Tuning an antibody against a bacterial repressor

The surface this antibody Fv covers is made of short stretches of helix and the loops that follow them. It offers two neighbouring phenylalanines, a leucine and several alanines, with a lysine, asparagines and backbone groups as polar footholds. The target is a repressor from Enterobacterales, possibly just one domain of it. Every structure and binding effect here is a prediction, and nothing has been measured.

Target sequence: MYKEDAIKFFGSKSKLAAAANVSRPSVTRWGKIIPKLRAMELAALTNGALQYEAGLYAAQDNGGTEEELNHENQSSD

Starting antibody: VH: DVQLVESGGGLVQPGGSLRLSCTVSGISITDKFITWVRQAPGKGLEYIGYIYSPSNIYYADSVKGRFTISKDTSKNTVYLQMNSLRAEDTAVYYCARLLPSEFGFDLWGQGTLVTVSS VL: DIQMTQSPSTLSASVGDRVTITCQSSQNLGRNSLLSWYQQKPGKAPKLLIYWADELESGVPSRFSGSGSGTEFTLTISSLQPDDFATYYCAGVSPGLKFTFGQGTKLEIK

Structure prediction before any mutation:
């Protein structure tokens, strides 16, 4: 899930932060790709209108070097 | 400048079918959530569901399996196909736009009355 | 699915009164407080007043305000005007864009 697409969908960083149940500074710190957990929650909230694309997170699961992968709540426990 | 107009309401017998239209002007419906909300006479509002795309549609349990929502972007129109109609489906049917930025219905049509009576 | 319960079902008030209508959800709506308020007059479509529990829709008079979080939400009219006699609905949202309306509150002239 790309952060720019989610910002357009909700209308602002503040609305995206509220929808994802995080602070606005947290959204600012995110890379180009929304954290896996938050992306899954946003996809569920929006009934897939914002898509969770597992392929964007495959590098993260493999310990990848994908620089667009998120730093907040990034660890899949 | 943006308007939603429902049409196709009328009298129908139980077990019958009816198709409602929601024609939108002033914006394209291609990337829009269009919803159906109904109101039985003297009763409250009931959310029926929405269409975003052919693969992204929701139906409330009260109508699932009997009602179908579809979108024709070339006519800028959303349809509500109602089958196996019951007396309980008697209502004014509104179409409304859902804004994701508000999680709210910011624009409504005037409604169209459906009466299911023998 | 969530259930939304409004109270009171009917409220009688006079012009100039401060009125409060309550909406309770069967489940916590979380920090995003995805709750909206609508006004409906007889023979008319509903009109959005408040979204995100406390955000005023454009063009809505400032005497309307919303508050609350979690399971309890309120709509307040600070000084009732003649135009405000109507039925009011809350709507809550659960995951999957599943909206549920409250049963409504009829605000009548006393």
């Amino acid at each position: 899930m790309y952060k720019e697409d989610a910002i357009k969908f909700f209308g602002s960083k503040s609305k995206l932060a509220a929808a994802a149940n995080v602070s606005r500074p947290s959204v600012t710190r995110w890379g180009k790709i929304i954290p896996k957990l938050r992306a899954m929650e946003l996809a569920a909230l929006t009934n897939g209108a914002l898509q969770y694309e597992a392929g964007l997170y495959a590098a993260q699961d493999n310990g990848g070097t994908e620089e667009e992968l998120n730093h907040e709540n990034q660890s899949s426990d | 400048d943006v308007q939603l107009v429902e049409s196709g309401g009328g009298l129908v017998q139980p077990g019958g079918s009816l198709r409602l239209s929601c024609t939108v002007s002033g914006i394209s419906i291609t990337d829009k959530f269009i919803t159906w909300v109904r109101q039985a006479p003297g009763k409250g509002l009931e959310y029926i569901g929405y269409i975003y795309s052919p693969s992204n549609i929701y139906y409330a349990d009260s109508v699932k399996g009997r009602f179908t929502i579809s979108k024709d972007t070339s006519k800028n129109t959303v349809y509500l196909q109602m089958n196996s109609l019951r007396a309980e489906d008697t209502a004014v049917y509104y179409c409304a736009r859902l804004l994701p930025s508000e999680f709210g219905f910011d624009l409504w049509g005037q409604g169209t009355l459906v009466t299911v009576s023998s | 699915d969530i259930q939304m319960t409004q109270s009171p079902s009917t409220l009688s008030a006079s012009v100039g009164d401060r009125v409060t209508i309550t909406c309770q959800s069967s489940q916590n709506l979380g920090r995003n407080s995805l709750l909206s308020w609508y006004q409906q007059k007889p023979g008319k479509a509903p009109k959005l007043l408040i979204y995100w529990a406390d955000e005023l829709e454009s063009g809505v008079p400032s005497r309307f305000s919303g508050s609350g979080s979690g399971t309890e939400f309120t709509l307040t009219i600070s000084s009732l005007q003649p135009d405000d006699f109507a039925t009011y609905y809350c709507a809550g949202v659960s995951p999957g864009l599943k909206f549920t309306f409250g049963q409504g509150t009829k605000l009548e002239i006393k």

Residues are numbered sequentially along each chain, not by an antibody scheme. At the outset, the heavy-chain loops cover target Phe9, Phe10, Leu45, Asn47 and Ala49, while the light-chain loops meet target Lys15, Ala18, Ala19, Asn21 and Ala44 to Thr46. Each variant is built on the best design so far, the incumbent, and compared with it.

We begin with heavy-chain F103M and light-chain L97E. Phe103, in CDR-H3, rests against target Phe10 and Leu45. Leu97, in CDR-L3, touches target Thr46 and shares a backbone hydrogen bond with Leu45. For this variant, we'd expect binding to be far weaker than the incumbent's. The complex cannot be modelled with confidence, so there are no new contacts to read. A charged glutamate beside a greasy patch is a plausible cause, though the methionine may contribute.

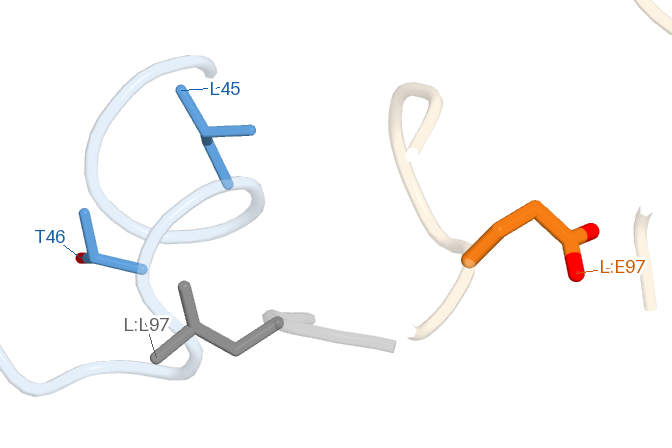
Light-chain L97E near target Leu45 and Thr46, laid onto the earlier design's pose, with the old side chain gray, the new one orange and the target blue. Dashes in these pictures mark polar contacts in a single prediction; the text goes by what most predictions agree on, which may be fewer bonds.

Next come heavy-chain I57H and light-chain E55Y. Ile57, in CDR-H2, only grazes target Asn47, while Glu55, in CDR-L2, forms a salt bridge with target Lys15. Against the target, this variant is predicted to perform worse than the incumbent. The backbone of His57 gains a hydrogen bond to Asn47, but Tyr55 finds no lasting partner, and light-chain Trp52 loses target Ala19. Giving up the charge pair may well outweigh the new bond.

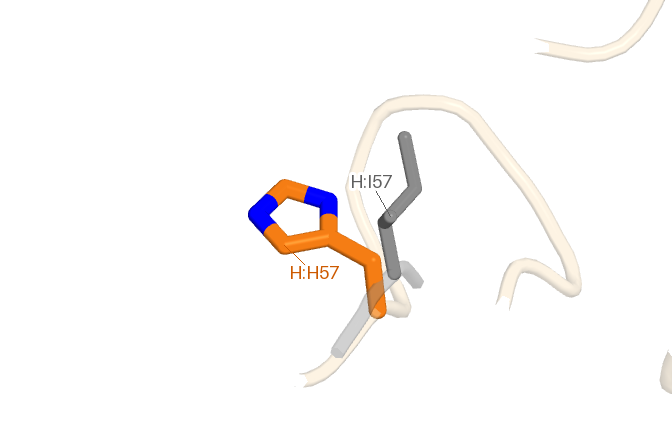
Heavy-chain I57H, with no target residue close enough to draw.

Light-chain S33G removes a CDR-L1 side chain that has no steady contact with the target. The prediction reads: probably a better binder, and it becomes the incumbent. Gly33 makes no lasting contact either, but its neighbours shift. Light-chain Asn32 settles against target Ala18 and drops its hydrogen bond to Ala19, while light-chain Arg31 leaves target Asn21. These contacts don't explain the gain, though glycine may let the loop adopt a more comfortable shape.

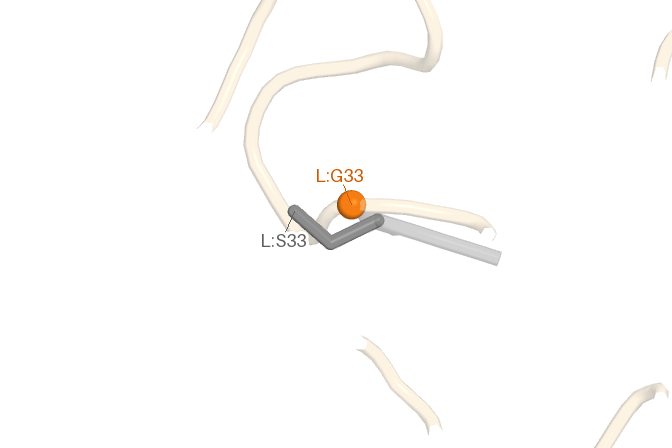
Light-chain S33G, with no target residue near enough to show.

Heavy-chain F103D with light-chain L97E puts acids in place of the phenylalanine on target Phe10 and Leu45 and the leucine on Leu45 and Thr46. Basically, the pair pushes predicted binding sharply downward. Again, no reliable arrangement of the complex emerges. Burying carboxylates against hydrophobic residues should be costly. L97E is common to both collapses, which makes it a suspect, but neither variant isolates it.

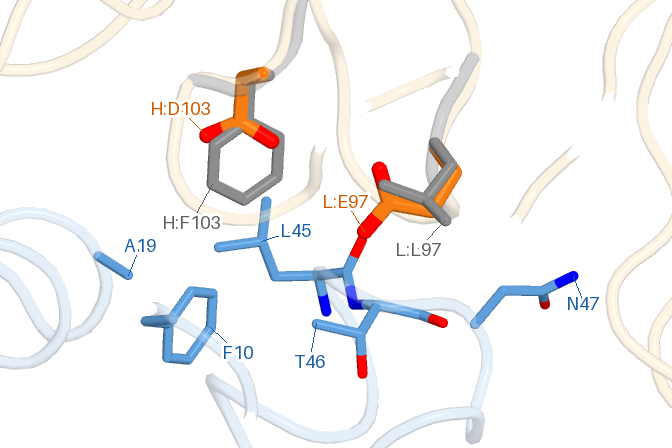
Heavy-chain F103D and light-chain L97E, laid onto the earlier design's pose, with target Phe10, Ala19, Leu45, Thr46 and Asn47.

Heavy-chain I57Q is paired with light-chain N32K. Ile57 brushes target Asn47, and Asn32 both touches target Ala18 and hydrogen-bonds to its backbone. Where these substitutions are made, the computed affinity slips. Gln57 makes the same backbone bond that histidine did, and light-chain Arg31 returns to target Asn21. Lys32 still touches Ala18 but loses the hydrogen bond. A short amide may fit there better than a long, charged chain, although position 57 could share the blame.

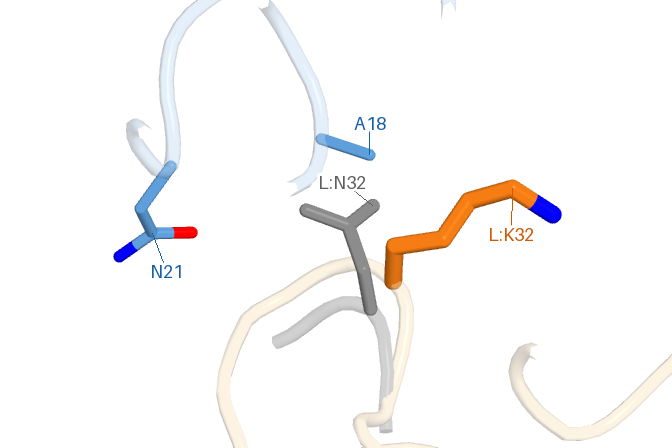
Light-chain N32K beside target Ala18 and Asn21.

Light-chain G96P replaces a CDR-L3 glycine whose backbone hydrogen-bonds to the backbone of target Ala44 and Leu45. We'd expect binding on par with the incumbent's, so the glycine stays. Pro96 gives up those bonds and leans on target Asn47, while light-chain Leu34 and Pro95 close in on Leu45. Proline has no backbone NH to donate, and the extra packing seems to roughly repay the loss.

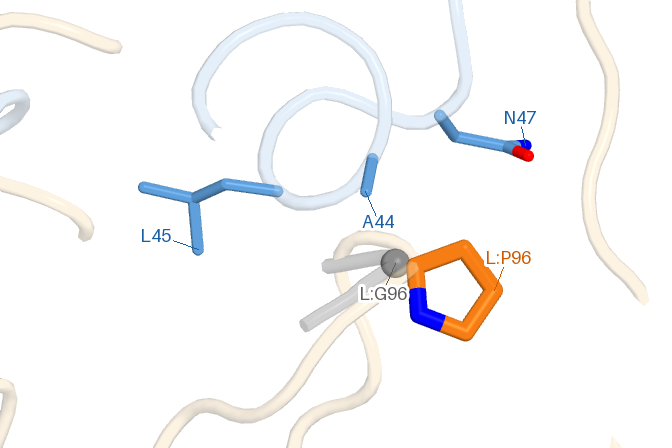
Light-chain G96P with target Ala44, Leu45 and Asn47.

Heavy-chain N56V comes with light-chain L34R. Asn56, in CDR-H2, hydrogen-bonds to the backbone of target Asn47, and Leu34, in CDR-L1, now only skims target Leu45. In the model, this variant performs better than the incumbent and takes its place. Val56 nestles against target Asn47 and Ala49, and Arg34 reaches Leu45, presumably with its hydrocarbon stem. Elsewhere in the heavy chain, the Ile57 backbone bonds to target Asn47, Pro100 gains Phe10 and Phe103 gains Ala19. The whole interface appears to sit more snugly, but neither substitution can claim that alone.

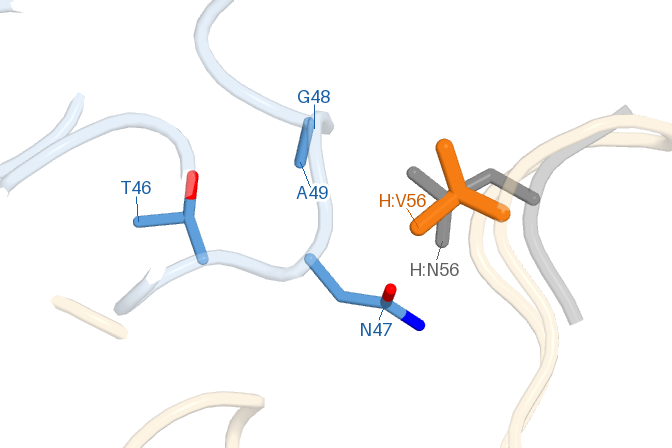
Heavy-chain N56V alongside target Thr46, Asn47, Gly48 and Ala49.

Heavy-chain F33A and F103Y alter two aromatic residues. Phe33, in CDR-H1, lies against target Phe9 and Ala49, and Phe103 against Phe10, Ala19 and Leu45. The computed verdict: probably a much worse binder. Ala33 has no steady contact, and Tyr103 keeps Phe10 and Leu45 but loses Ala19. Light-chain Arg34 also leaves Leu45. Heavy-chain Tyr52 picks up target Phe9 and light-chain Arg31 bonds to Asn21, apparently too little to compensate. Removing the ring at 33 likely leaves a hole, and the added hydroxyl may sit poorly in nonpolar surroundings.

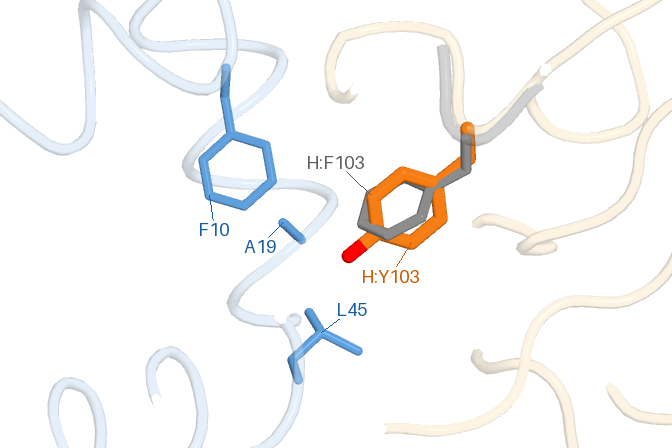
Heavy-chain F103Y with target Phe10, Ala19 and Leu45.

Heavy-chain S101Y and light-chain P95F both add bulk. Ser101, in CDR-H3, touches target Phe10, and Pro95, in CDR-L3, just reaches target Ala44 and Leu45. Together they drive modelled binding steeply downward. Both rings find partners, Tyr101 on target Phe10 and Lys15, and Phe95 on Glu41, Ala44 and Leu45. However, heavy-chain Pro100 loses Phe10, light-chain Trp52 loses Lys15, and the light-chain Glu55 salt bridge breaks. The newcomers seem to displace contacts more valuable than those they make.

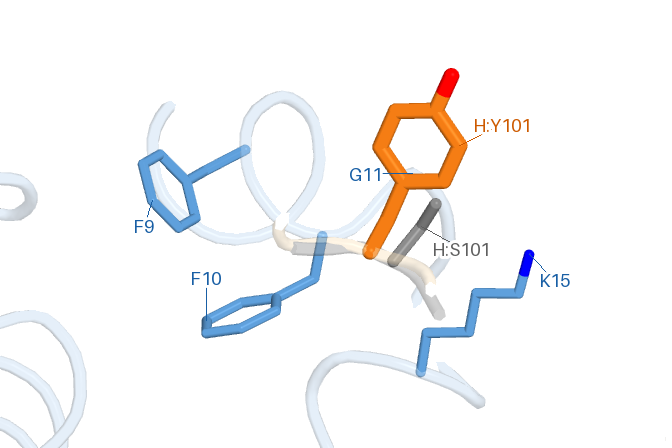
Heavy-chain S101Y near target Phe9, Phe10, Gly11 and Lys15.

Heavy-chain F33L and Y52G shrink the phenylalanine on target Phe9 and Ala49 and the CDR-H2 tyrosine on Ala49. With both in place, predicted affinity falls. Neither new residue holds a contact, and heavy-chain Val56 loses target Asn47. Like alanine, leucine at 33 fails to engage the target, which suggests that the ring's reach matters, although both were tried alongside another substitution.

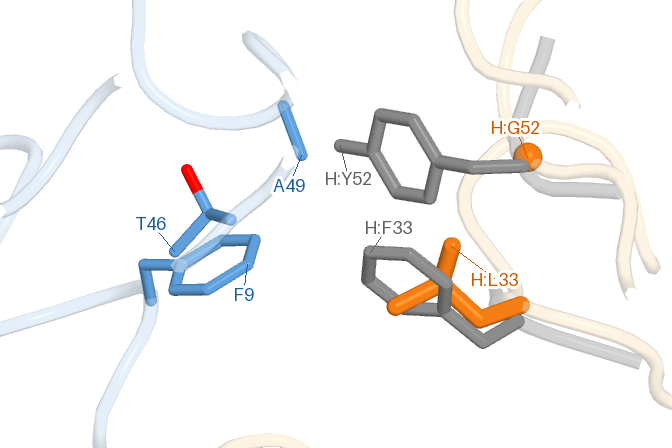
Heavy-chain F33L and Y52G with target Phe9, Thr46 and Ala49.

Heavy-chain F103L is combined with light-chain G96P. Phe103 touches target Phe10, Ala19 and Leu45, and Gly96 makes its backbone bonds to Ala44 and Leu45. We'd expect this variant to bind more strongly than the incumbent, and both substitutions are carried forward. Leu103 has no steady target contact, while Pro96 again meets Asn47. Light-chain Pro95 and Leu97 now press on target Leu45 as Arg34 withdraws. Perhaps the smaller residue at 103 makes room for a stiffer CDR-L3. G96P alone was neutral, but on an earlier incumbent, so the credit stays with the pair.

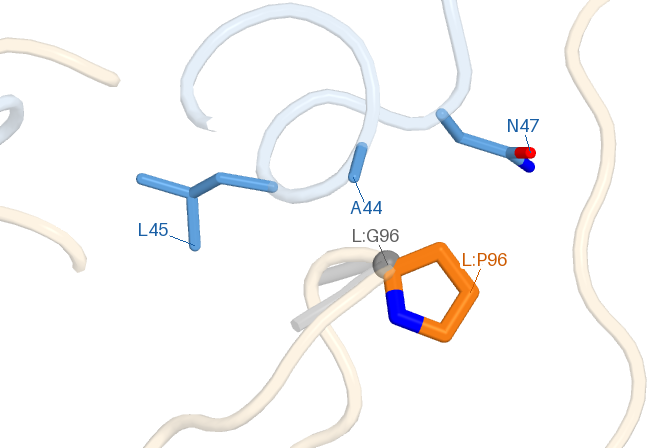
Light-chain G96P beside target Ala44, Leu45 and Asn47.

Another variant carries heavy-chain Y52L and light-chain R31T. Tyr52 touches target Ala49. Arg31 now lies along target Asn21, Val22 and Ser23, with its backbone bonded to Asn21. Predicted performance is about level with the incumbent's, and neither substitution is kept. Leu52 still covers Ala49, and Thr31 retains the backbone bond while trading arginine's packing for a side-chain hydrogen bond to Asn21. Heavy-chain Phe33 loses Ala49, and light-chain Leu97 loses its packing against Leu45. The gains and losses appear to balance.

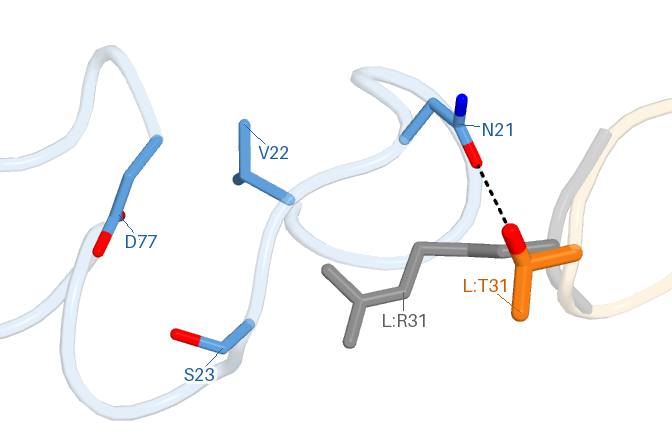
Light-chain R31T with target Asn21, Val22, Ser23 and Asp77.

Heavy-chain P100I and light-chain P95L swap out two prolines, the former against target Phe9 and Phe10, the latter against Leu45. The prediction: probably a worse binder. Ile100 keeps both phenylalanines and Leu95 adds target Ala44, but light-chain Trp52 loses Ala19. The contacts say little about why, though losing proline's rigidity could matter.

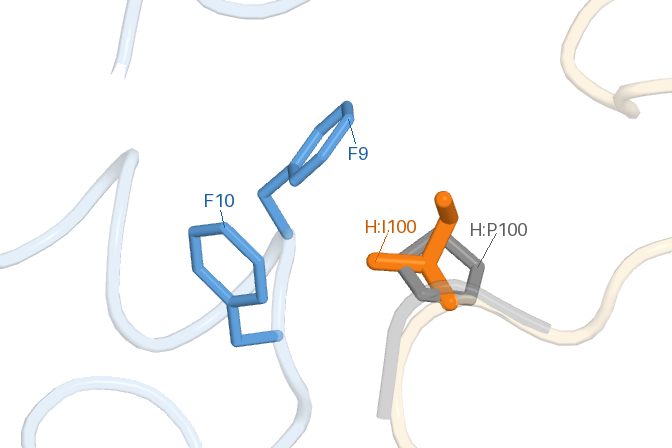
Heavy-chain P100I next to target Phe9 and Phe10.

Heavy-chain P100M changes only the proline on target Phe9 and Phe10. Basically, it leaves predicted binding where it was, and the incumbent stands. Met100 touches the same two rings, so this position seems to need hydrophobic cover more than proline itself. That casts some suspicion on P95L in the previous variant, though branched isoleucine need not behave like methionine.

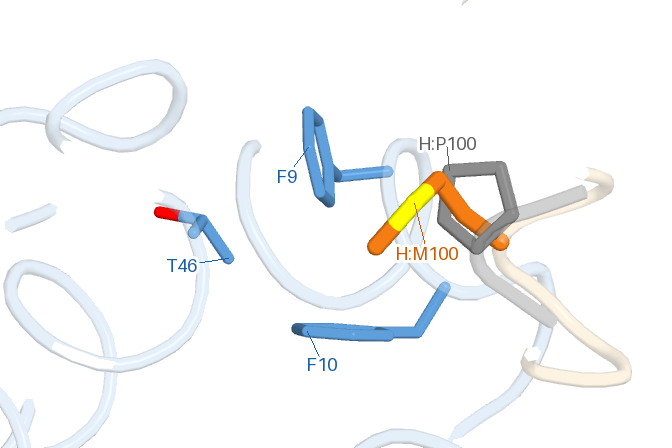
Heavy-chain P100M with target Phe9, Phe10 and Thr46.

Light-chain Y51L and P95R replace a framework tyrosine that grazes target Lys15 and the proline on target Leu45. Where these are made, modelled affinity drops a long way. Leu51 stays at the fringe of Lys15, while Arg95 touches target Ala44 and abandons Leu45. Every larger residue tried at 95 belongs to a losing pair, hinting that compact proline suits the site, although none was tested alone.

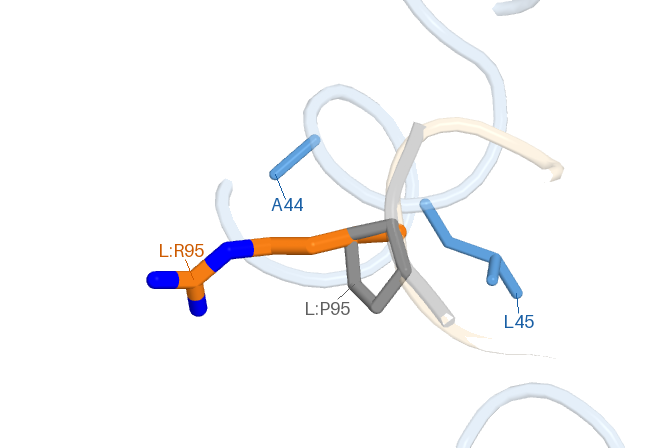
Light-chain P95R near target Ala44 and Leu45.

The best design overall carries heavy-chain N56V and F103L with light-chain S33G, L34R and G96P. It is predicted to bind far better than the starting antibody, through a confidently modelled interface.

Final antibody: VH: DVQLVESGGGLVQPGGSLRLSCTVSGISITDKFITWVRQAPGKGLEYIGYIYSPSVIYYADSVKGRFTISKDTSKNTVYLQMNSLRAEDTAVYYCARLLPSELGFDLWGQGTLVTVSS VL: DIQMTQSPSTLSASVGDRVTITCQSSQNLGRNGRLSWYQQKPGKAPKLLIYWADELESGVPSRFSGSGSGTEFTLTISSLQPDDFATYYCAGVSPPLKFTFGQGTKLEIK

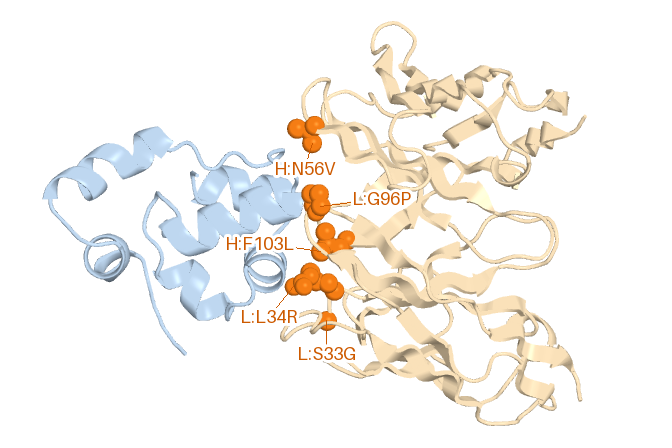
The whole final complex, with the target pale blue, the antibody pale orange and side chains that differ from the start as orange spheres.

So what does this target want? The predictions favor hydrophobic cover for target Phe9, Phe10 and Ala49, from an aromatic ring at heavy-chain 33, proline or methionine at 100, valine at 56, and tyrosine or perhaps leucine at 52. Around target Leu45 to Asn47, they favor light-chain Pro95, Pro96 and Leu97 together with leucine at heavy-chain 103, plus hydrogen bonds to Asn47 from heavy-chain Tyr50 and the backbone at 57. Across target Lys15 to Ser23, the light chain does best with Trp52 against the helix, an acid at 55 for the lysine, asparagine at 32, a backbone bond from 31 to Asn21 and glycine at 33.

The warnings come from paired substitutions and are less certain. The predictions argue against acids at light-chain 97 or heavy-chain 103, extra bulk at light-chain 95 or heavy-chain 101, shrinking heavy-chain Phe33, and giving up the salt bridge to target Lys15.